# Antibody mutations at a strand and loop site of a photolyase family protein

A phenylalanine in a short loop between two strands was the landmark of this site, lying where the antibody's VH and VL domains met. It belonged to the target, a cryptochrome/DNA photolyase FAD-binding domain-containing protein from Gemmatimonadota. All structures and binding outcomes here were computed, and none came from experiment.

Target sequence: MSRRGDPPLPPIPPPRDPSALLLDWREFRSRREGMVHAMSGGLWLHRHVWFGRRLAHLVSCDRARLLAWGDRVGLPAERLQYHPLKDPRDGLRREAWHWDLGGPYLPPPR

Starting antibody Fv: VH: QVQLVQSGAEVKKPGASVKVSCKAFGYTYTWYWVHWVRQAPGQGLEWVGWIWNEGSETNYAQKFQGRVTMTRDTSISTAYMELSRLRSDDTAVYYCAKADMDHPDKEIWGQGTMVTVSS VL: DIQMTQSPSSVSASVGDRVTIACRASESVGNHLNWYQQRPGKAPQLLIYAARNLRSGVPSRFSGSGSGTDFTLTINSLQPEDFATYYCQQTLELPLTFGGGTKLEIK

Co-folded model of the target and the binder:
């Protein structure tokens, strides 16, 4: 799905529904809590900085739920990233996906 | 394995421009960051700027603002850095580096391009 | 701009020695700190990211520590291939800035 050397994707349009950016996800103080939430099928919003740029990952093991969220806000499905993660509850690596959120798609701080 | 190969050394006069290329071989993401870093002879590393593959978003260090342009041609997996109005203190080795936000341990660097600016 | 100060600027050491290199930021960068190794005539290579995470393939004799403004790179049991120049880089705020470097030389 993601991470292929495919042709460049078109520019991301402005959010279709900016209010939906605030829905269905949770933030946590610890990475472990966020990972447990994501591995339980929840949507975990993890804010970070990458080389000076403010970004967030919206992470879940539930691909369909991530796609539904992305469609609502206007993210093309082709931009969903696949990244298996180690489940902190038992140490096993499981399938997971995330959106990379920046700019107008970065949910505001609460 | 992914490899970055840069264009060859350049000798320029003050006031000229130089365009350095950085071609990626092997696997290429549509979601990668290319940084440009320079190093004057016997000196440390200096960040010039970056370009984000997705949207051609760029950011340049203030000292290069107005003189540097970073672009890319994804059809040939190549990034470019053009520096104009060259002066002798632009003499340096210019490196490109590719970073991957999802795989920080996969950062790779080109071999460097020596740009010499002399009258 | 966030200024990064490395010390010492150079150090002479023998194979087997333990070496510590310091990096100080002019303001807090959290854990947004990378370490790079540059061998003579070669491009820099990422060694440690996010202050303490070793890049895949980096020997365990390397370790990074610190947060905020004060960071340390430690090399235990120095090997011949470790004689190089080391740079820290803050990655929190643009412009990205490097320390001045620490040249590690054979005694």
């Amino acid at each position: 799905m993601s991470r292929r050397g495919d042709p460049p994707l078109p520019p991301i349009p402005p959010p279709r529904d900016p209010s939906a950016l605030l829905l269905d996800w949770r933030e946590f103080r610890s990475r472990r809590e966020g990972m447990v939430h994501a591995m339980s099928g929840g949507l975990w919003l993890h804010r970070h900085v990458w080389f000076g740029r403010r970004l967030a990952h919206l992470v879940s093991c539930d691909r369909a739920r991530l796609l539904a969220w992305g469609d609502r806000v206007g993210l093309p499905a082709e931009r969903l990233q696949y990244h298996p993660l180690k489940d902190p509850r038992d140490g096993l690596r499981r399938e997971a996906w995330h959106w990379d959120l920046g700019g107008p798609y970065l949910p505001p701080p609460r | 394995q992914v490899q970055l190969v840069q264009s060859g050394a350049e000798v320029k006069k003050p006031g000229a421009s130089v365009k350095v290329s950085c071609k990626a071989f092997g696997y290429t993401y549509t979601w990668y960051w290319v940084h440009w870093v320079r190093q004057a002879p016997g000196q440390g590393l200096e960040w010039v700027g970056w370009i984000w593959n997705e949207g051609s978003e760029t950011n340049y260090a203030q000292k290069f603002q107005g003189r540097v342009t970073m672009t890319r041609d994804t059809s040939i997996s190549t990034a470019y850095m053009e520096l104009s109005r060259l002066r002798s203190d632009d003499t340096a080795v210019y490196y490109c580096a590719k970073a991957d936000m999802d795989h920080p341990d996969k950062e790779i660097w080109g071999q460097g391009t020596m740009v010499t600016v002399s009258s | 701009d966030i200024q990064m100060t490395q010390s010492p600027s150079s150090v002479s050491a023998s194979v087997g020695d333990r070496v510590t290199i310091a990096c100080r930021a002019s303001e807090s960068v959290g854990n947004h700190l990378n370490w790079y190794q540059q061998r003579p005539g070669k491009a820099p290579q990422l060694l440690i990211y996010a202050a303490r995470n070793l890049r895949s393939g980096v020997p365990s004799r390397f370790s990074g520590s610190g947060s905020g403004t004060d960071f340390t790179l430690t090399i235990n049991s120095l090997q011949p291939e470790d004689f190089a120049t080391y740079y820290c880089q803050q990655t929190l705020e643009l412009p990205l800035t490097f320390g001045g470097g620490t040249k590690l030389e054979i005694k």

Residues were numbered sequentially along each chain, without an antibody numbering scheme. In the starting model, that phenylalanine, target Phe51, lay against VH His35 and Ala99 and VL Thr91 and Leu96. Target Arg53 and Arg79 formed salt bridges with CDR-H2 glutamates. Each design was built on and compared with the reference, the best design up to that point.

## Methionine in place of VH Trp33

Trp33, in CDR-H1, rested against target Trp50 and Arg53. With methionine there, the antibody was predicted to be a better binder than the starting design.

Met33 kept both neighbours and also reached target Phe51, which gained a backbone hydrogen bond with VL Thr91. A slimmer, flexible side chain may have let the target loop settle between the domains. This design became the reference.

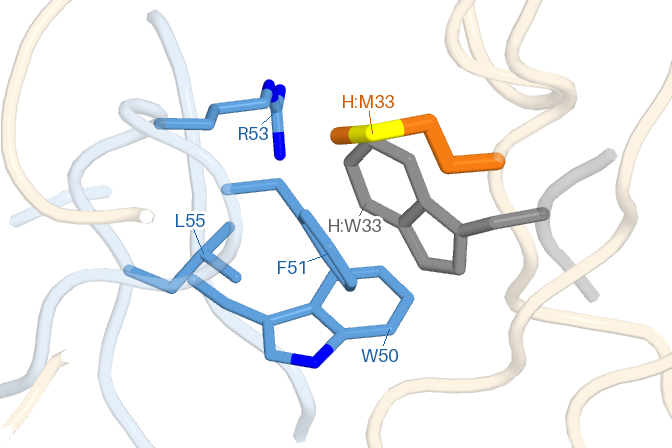
Methionine (orange) in place of VH Trp33 (gray), with target Trp50, Phe51, Arg53 and Leu55 in blue. Throughout, dashed lines are the polar contacts of just the one model drawn; the description keeps to bonds found in a majority of the models.

## Histidine in place of VH Thr28

Thr28, also in CDR-H1, touched Gly5 near the target's N-terminus. Binding was modelled for the histidine variant, and the result was parity with the reference.

His28 only grazed target Arg4, apparently trading one peripheral contact for another. Threonine stayed.

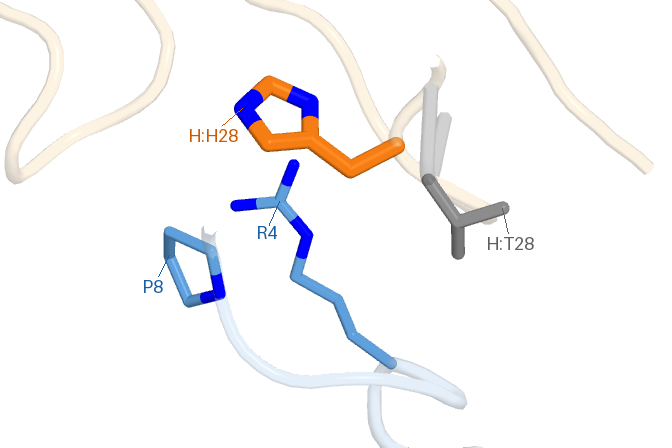
Histidine in place of VH Thr28 near target Arg4 and Pro8, with the old binder overlaid on the new pose.

## Tyrosine in place of VH Met101

Met101, in CDR-H3, lay across the target's strands at His48, Trp50, Leu55 and Asp100. The tyrosine variant's predicted affinity was higher than that of the reference.

Tyr101 retained those contacts, extended to target Ala56 and His57, and hydrogen-bonded to His48 and the Ala56 backbone. A broad ring tipped with a hydroxyl probably suited this mixture of nonpolar and polar surfaces. The mutation joined Met33 in the reference.

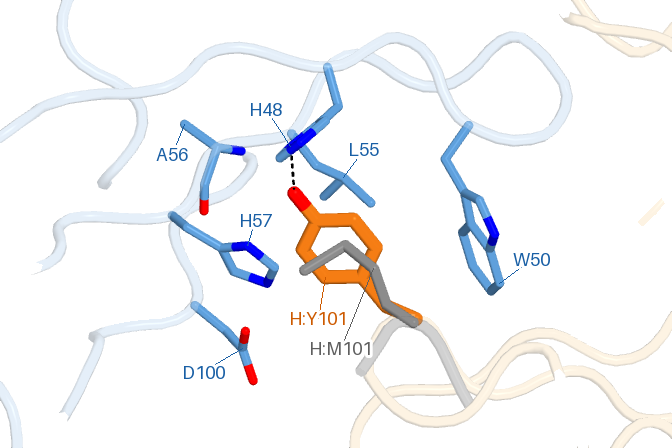
Tyrosine in place of VH Met101, with target His48, Trp50, Leu55, Ala56, His57 and Asp100.

## Phenylalanine in place of VH Trp50

The antibody's own Trp50, in CDR-H2, leaned on target Arg53 and hydrogen-bonded to the backbone of target Phe51. For phenylalanine, the computed call was no real difference.

Phe50 still met Arg53 but lacked the indole NH needed for the hydrogen bond. VH Tyr29 gained contact with target Pro7, while VH Tyr101 stopped packing against target Ala56. The indole's bond seemed dispensable, but with no gain, tryptophan remained.

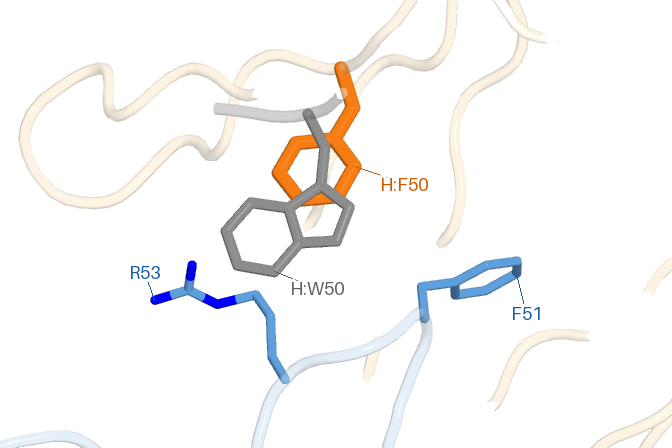
Phenylalanine in place of VH Trp50, beside target Phe51 and Arg53.

## Asparagine in place of VH Tyr101

Tyr101 covered the strand surface and hydrogen-bonded to target His48 and Ala56. With asparagine there, the antibody was expected to be a poorer binder than the reference.

Asn101 hydrogen-bonded to target His57 but packed against only Trp50 and Leu55. VH Trp52 also lost touch with target Leu55, and VL His32 lost its hydrogen bond to the target's Val49 backbone. A small amide apparently could not replace the ring's coverage, so tyrosine was kept.

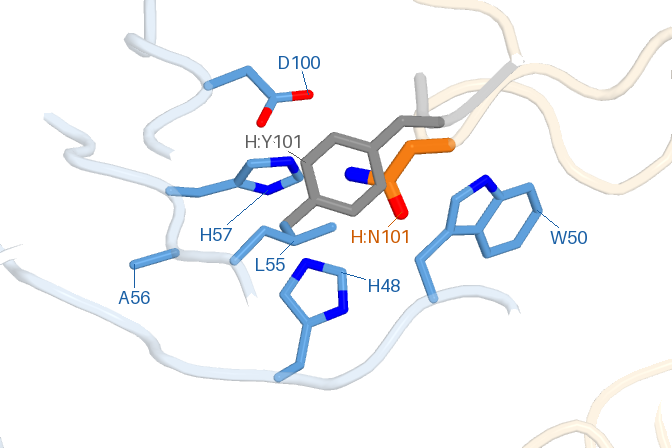
Asparagine in place of VH Tyr101, with target His48, Trp50, Leu55, Ala56, His57 and Asp100.

## Arginine in place of VH Tyr27

Tyr27, in CDR-H1, lay against target Arg4. When binding was computed for the arginine variant, it came out level with the reference.

Arg27 merely brushed target Met1 and Arg3, and VH Trp31 picked up target Gly102. The target's N-terminal stretch may have been too adaptable to demand a particular partner. The mutation was not retained.

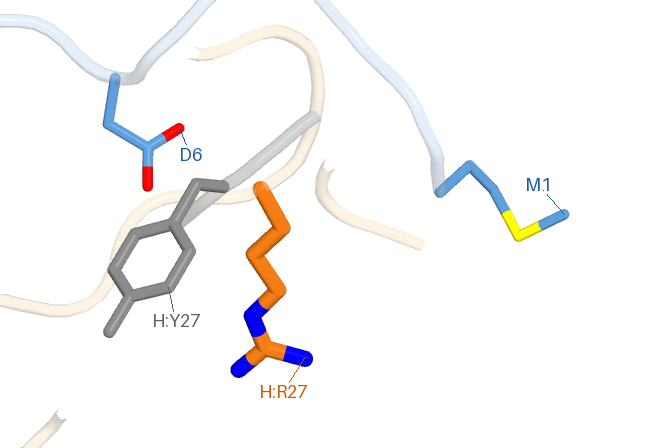
Arginine in place of VH Tyr27 near target Met1 and Asp6, with the old binder overlaid on the new pose.

## Valine in place of VH Asp100

The antibody's Asp100, in CDR-H3, made only glancing contact with target Trp50. The valine variant's modelled affinity was about the same as that of the reference.

Val100 touched Trp50 just as lightly. VH Tyr101 exchanged its contacts with target Ala56 for a hydrogen bond to His57, and VL Thr91 lost its backbone bond to target Phe51. The added hydrophobicity probably found little surface to cover, and aspartate stayed.

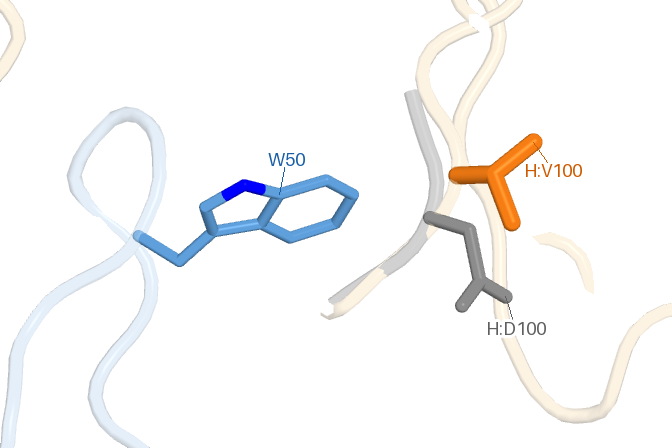
Valine in place of VH Asp100, beside target Trp50.

## Aspartate in place of VH Gly55

Gly55, in CDR-H2, had no consistent contact with the target. For aspartate, the prediction was better binding.

Asp55 formed a salt bridge with target Arg53. VH Tyr27 gained contacts with target Asp6, Pro7 and Pro8, while VH Met33 lost those with target Trp50 and Arg53. Pairing the arginine's charge from a previously unused position was the likeliest benefit. This design became the reference.

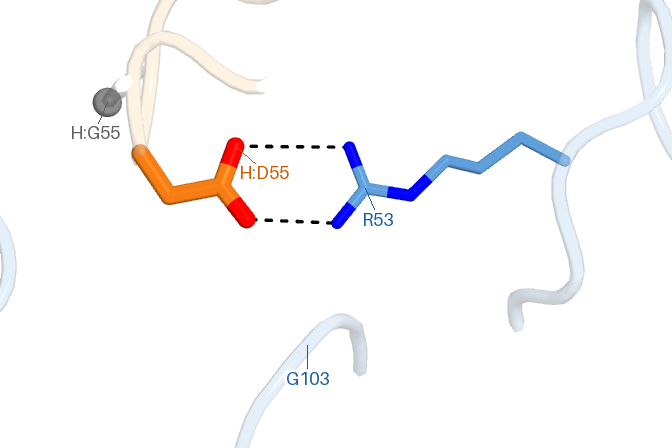
Aspartate in place of VH Gly55, with target Arg53 and Gly103.

## Arginine in place of VH Trp31

Trp31, in CDR-H1, covered target Leu55, Asp100 and Gly102. Arginine at this position was predicted to make a poorer binder than the reference.

Arg31 touched target Leu9 and formed a salt bridge with target Asp100, but the pose shifted. VH Tyr27 lost its packing on target Asp6, Pro7 and Pro8, although VH Met33 regained target Trp50 and Arg53 and VH Tyr101 bonded to target His57. These gains apparently did not repay the loss of the indole's flat surface. Tryptophan was kept.

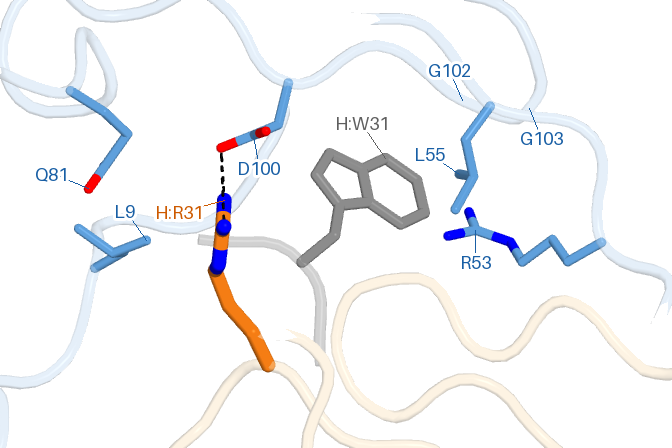
Arginine in place of VH Trp31, with target residues including Leu9, Leu55, Asp100 and Gly102.

## Valine in place of VH Thr28

In this reference, Thr28 only skimmed target Leu9. Binding was modelled for the valine variant and roughly matched the reference.

Val28 met target Ser2, while VH Tyr27 lost packing against target Asp6 and VH Tyr29 against target Glu78 and Arg79. As with histidine, the result suggested a tolerant edge position. Threonine remained.

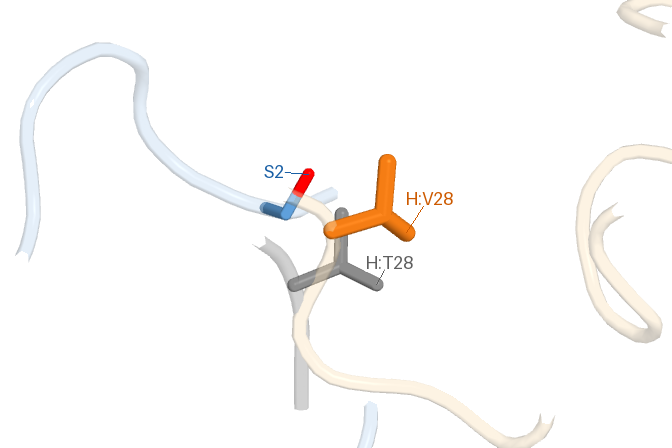
Valine in place of VH Thr28, beside target Ser2.

## Lysine in place of VH Tyr101

Tyr101 still spanned target His48, Trp50, Leu55, Ala56, His57 and Asp100. The lysine variant's predicted affinity was far lower than that of the reference.

Lys101 lay against target Trp50 and Leu55, hydrogen-bonded to His57 and formed a salt bridge with Asp100. However, the His48 and Ala56 contacts vanished, the pose shifted, and VH Tyr27 and Tyr29 lost contacts too. Lysine probably covered less surface than the ring, and stripping water from its charge may have added a cost that asparagine escaped. Tyrosine stayed.

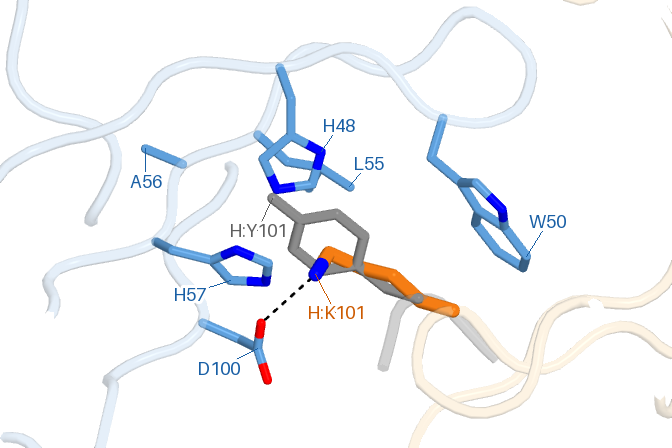
Lysine in place of VH Tyr101, with target His48, Trp50, Leu55, Ala56, His57 and Asp100.

## Phenylalanine in place of VH Tyr27

Tyr27 now ran along target Asp6, Pro7 and Pro8 and hydrogen-bonded to the Asp6 backbone. For phenylalanine, the computed verdict was essentially no change.

Phe27, lacking the hydroxyl, made no lasting target contact. Together with the arginine result, this suggested that these N-terminal contacts contributed little. The reference was unchanged.

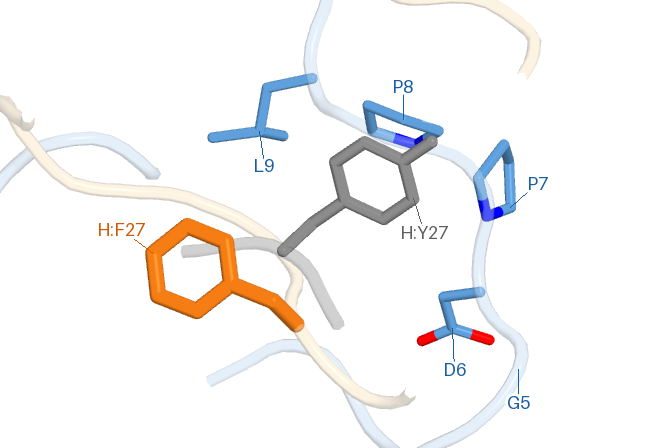
Phenylalanine in place of VH Tyr27, with target Gly5 through Leu9.

## Isoleucine in place of VH Glu57

Glu57, in CDR-H2, rested against target Arg53, no longer forming the salt bridge seen at the start. With isoleucine there, predicted binding was on par with the reference.

Ile57 also lay against Arg53, so this contact seemed not to need a charge, perhaps because VH Asp55 supplied one. Glutamate was retained.

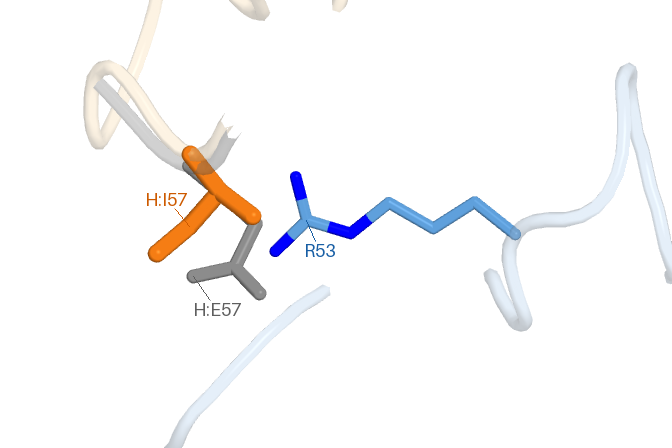
Isoleucine in place of VH Glu57, beside target Arg53.

## Tryptophan in place of VL Leu92

Leu92, in CDR-L3, touched target Val49. Binding was computed for the tryptophan variant, and the result was comparable to the reference.

Trp92 met the same valine and nothing new. Leucine probably already covered this small hydrophobic spot adequately, and it stayed.

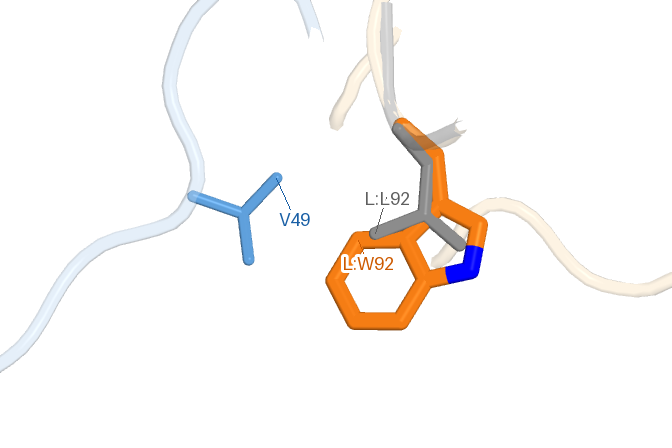
Tryptophan in place of VL Leu92, beside target Val49.

## Phenylalanine in place of VH Glu107

Glu107, in CDR-H3, scarcely reached target Phe51. The phenylalanine variant's modelled affinity was far below that of the reference.

Phe107 had no stable target contact, and the antibody adopted a different pose. Direct contacts did not explain so large a loss, though the glutamate may have supported the shape of CDR-H3. The mutation was dropped.

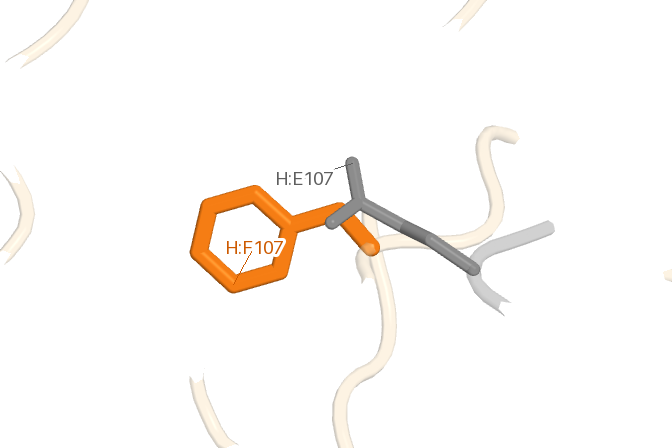
Phenylalanine in place of VH Glu107, with the old binder overlaid on the new pose and no target residue near enough to draw.

## The best design

The best design carried methionine in place of VH Trp33, aspartate in place of VH Gly55 and tyrosine in place of VH Met101. It was predicted to bind far better than the start, and its interface was modelled with confidence.

Its sequence: VH: QVQLVQSGAEVKKPGASVKVSCKAFGYTYTWYMVHWVRQAPGQGLEWVGWIWNEDSETNYAQKFQGRVTMTRDTSISTAYMELSRLRSDDTAVYYCAKADYDHPDKEIWGQGTMVTVSS VL: DIQMTQSPSSVSASVGDRVTIACRASESVGNHLNWYQQRPGKAPQLLIYAARNLRSGVPSRFSGSGSGTDFTLTINSLQPEDFATYYCQQTLELPLTFGGGTKLEIK

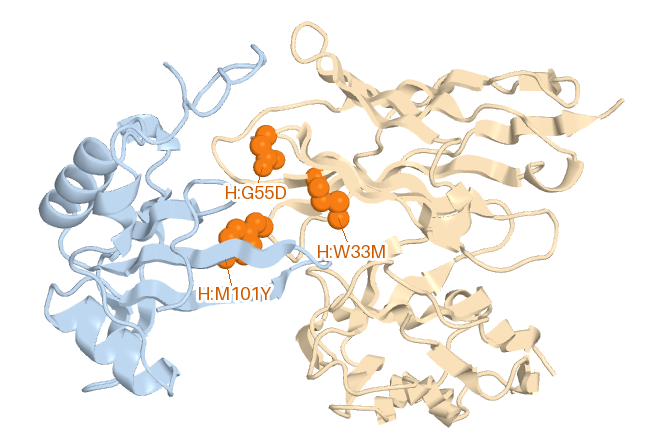
The final complex, with the target pale blue, the antibody pale orange, and VH Met33, Asp55 and Tyr101 as orange spheres.

## What the target asked of a binder

The predictions favored enclosing target Phe51 between the domains, with flexible methionine at VH 33 alongside VH His35 and Ala99 and VL Thr91 and Leu96. On the target's strands they favored broad aromatic side chains: tyrosine at VH 101, for packing and hydrogen bonds, and tryptophan at VH 31. They also favored an acid at VH 55 facing target Arg53, while VH Glu54, never varied, paired with target Arg79.

The predictions disfavored a small amide at VH 101, positive charges at VH 31 or 101 even when they paired with target Asp100, and phenylalanine in place of VH Glu107. VH 27, 28, 50, 57 and 100 and VL 92 tolerated the mutations tried but offered no predicted gain.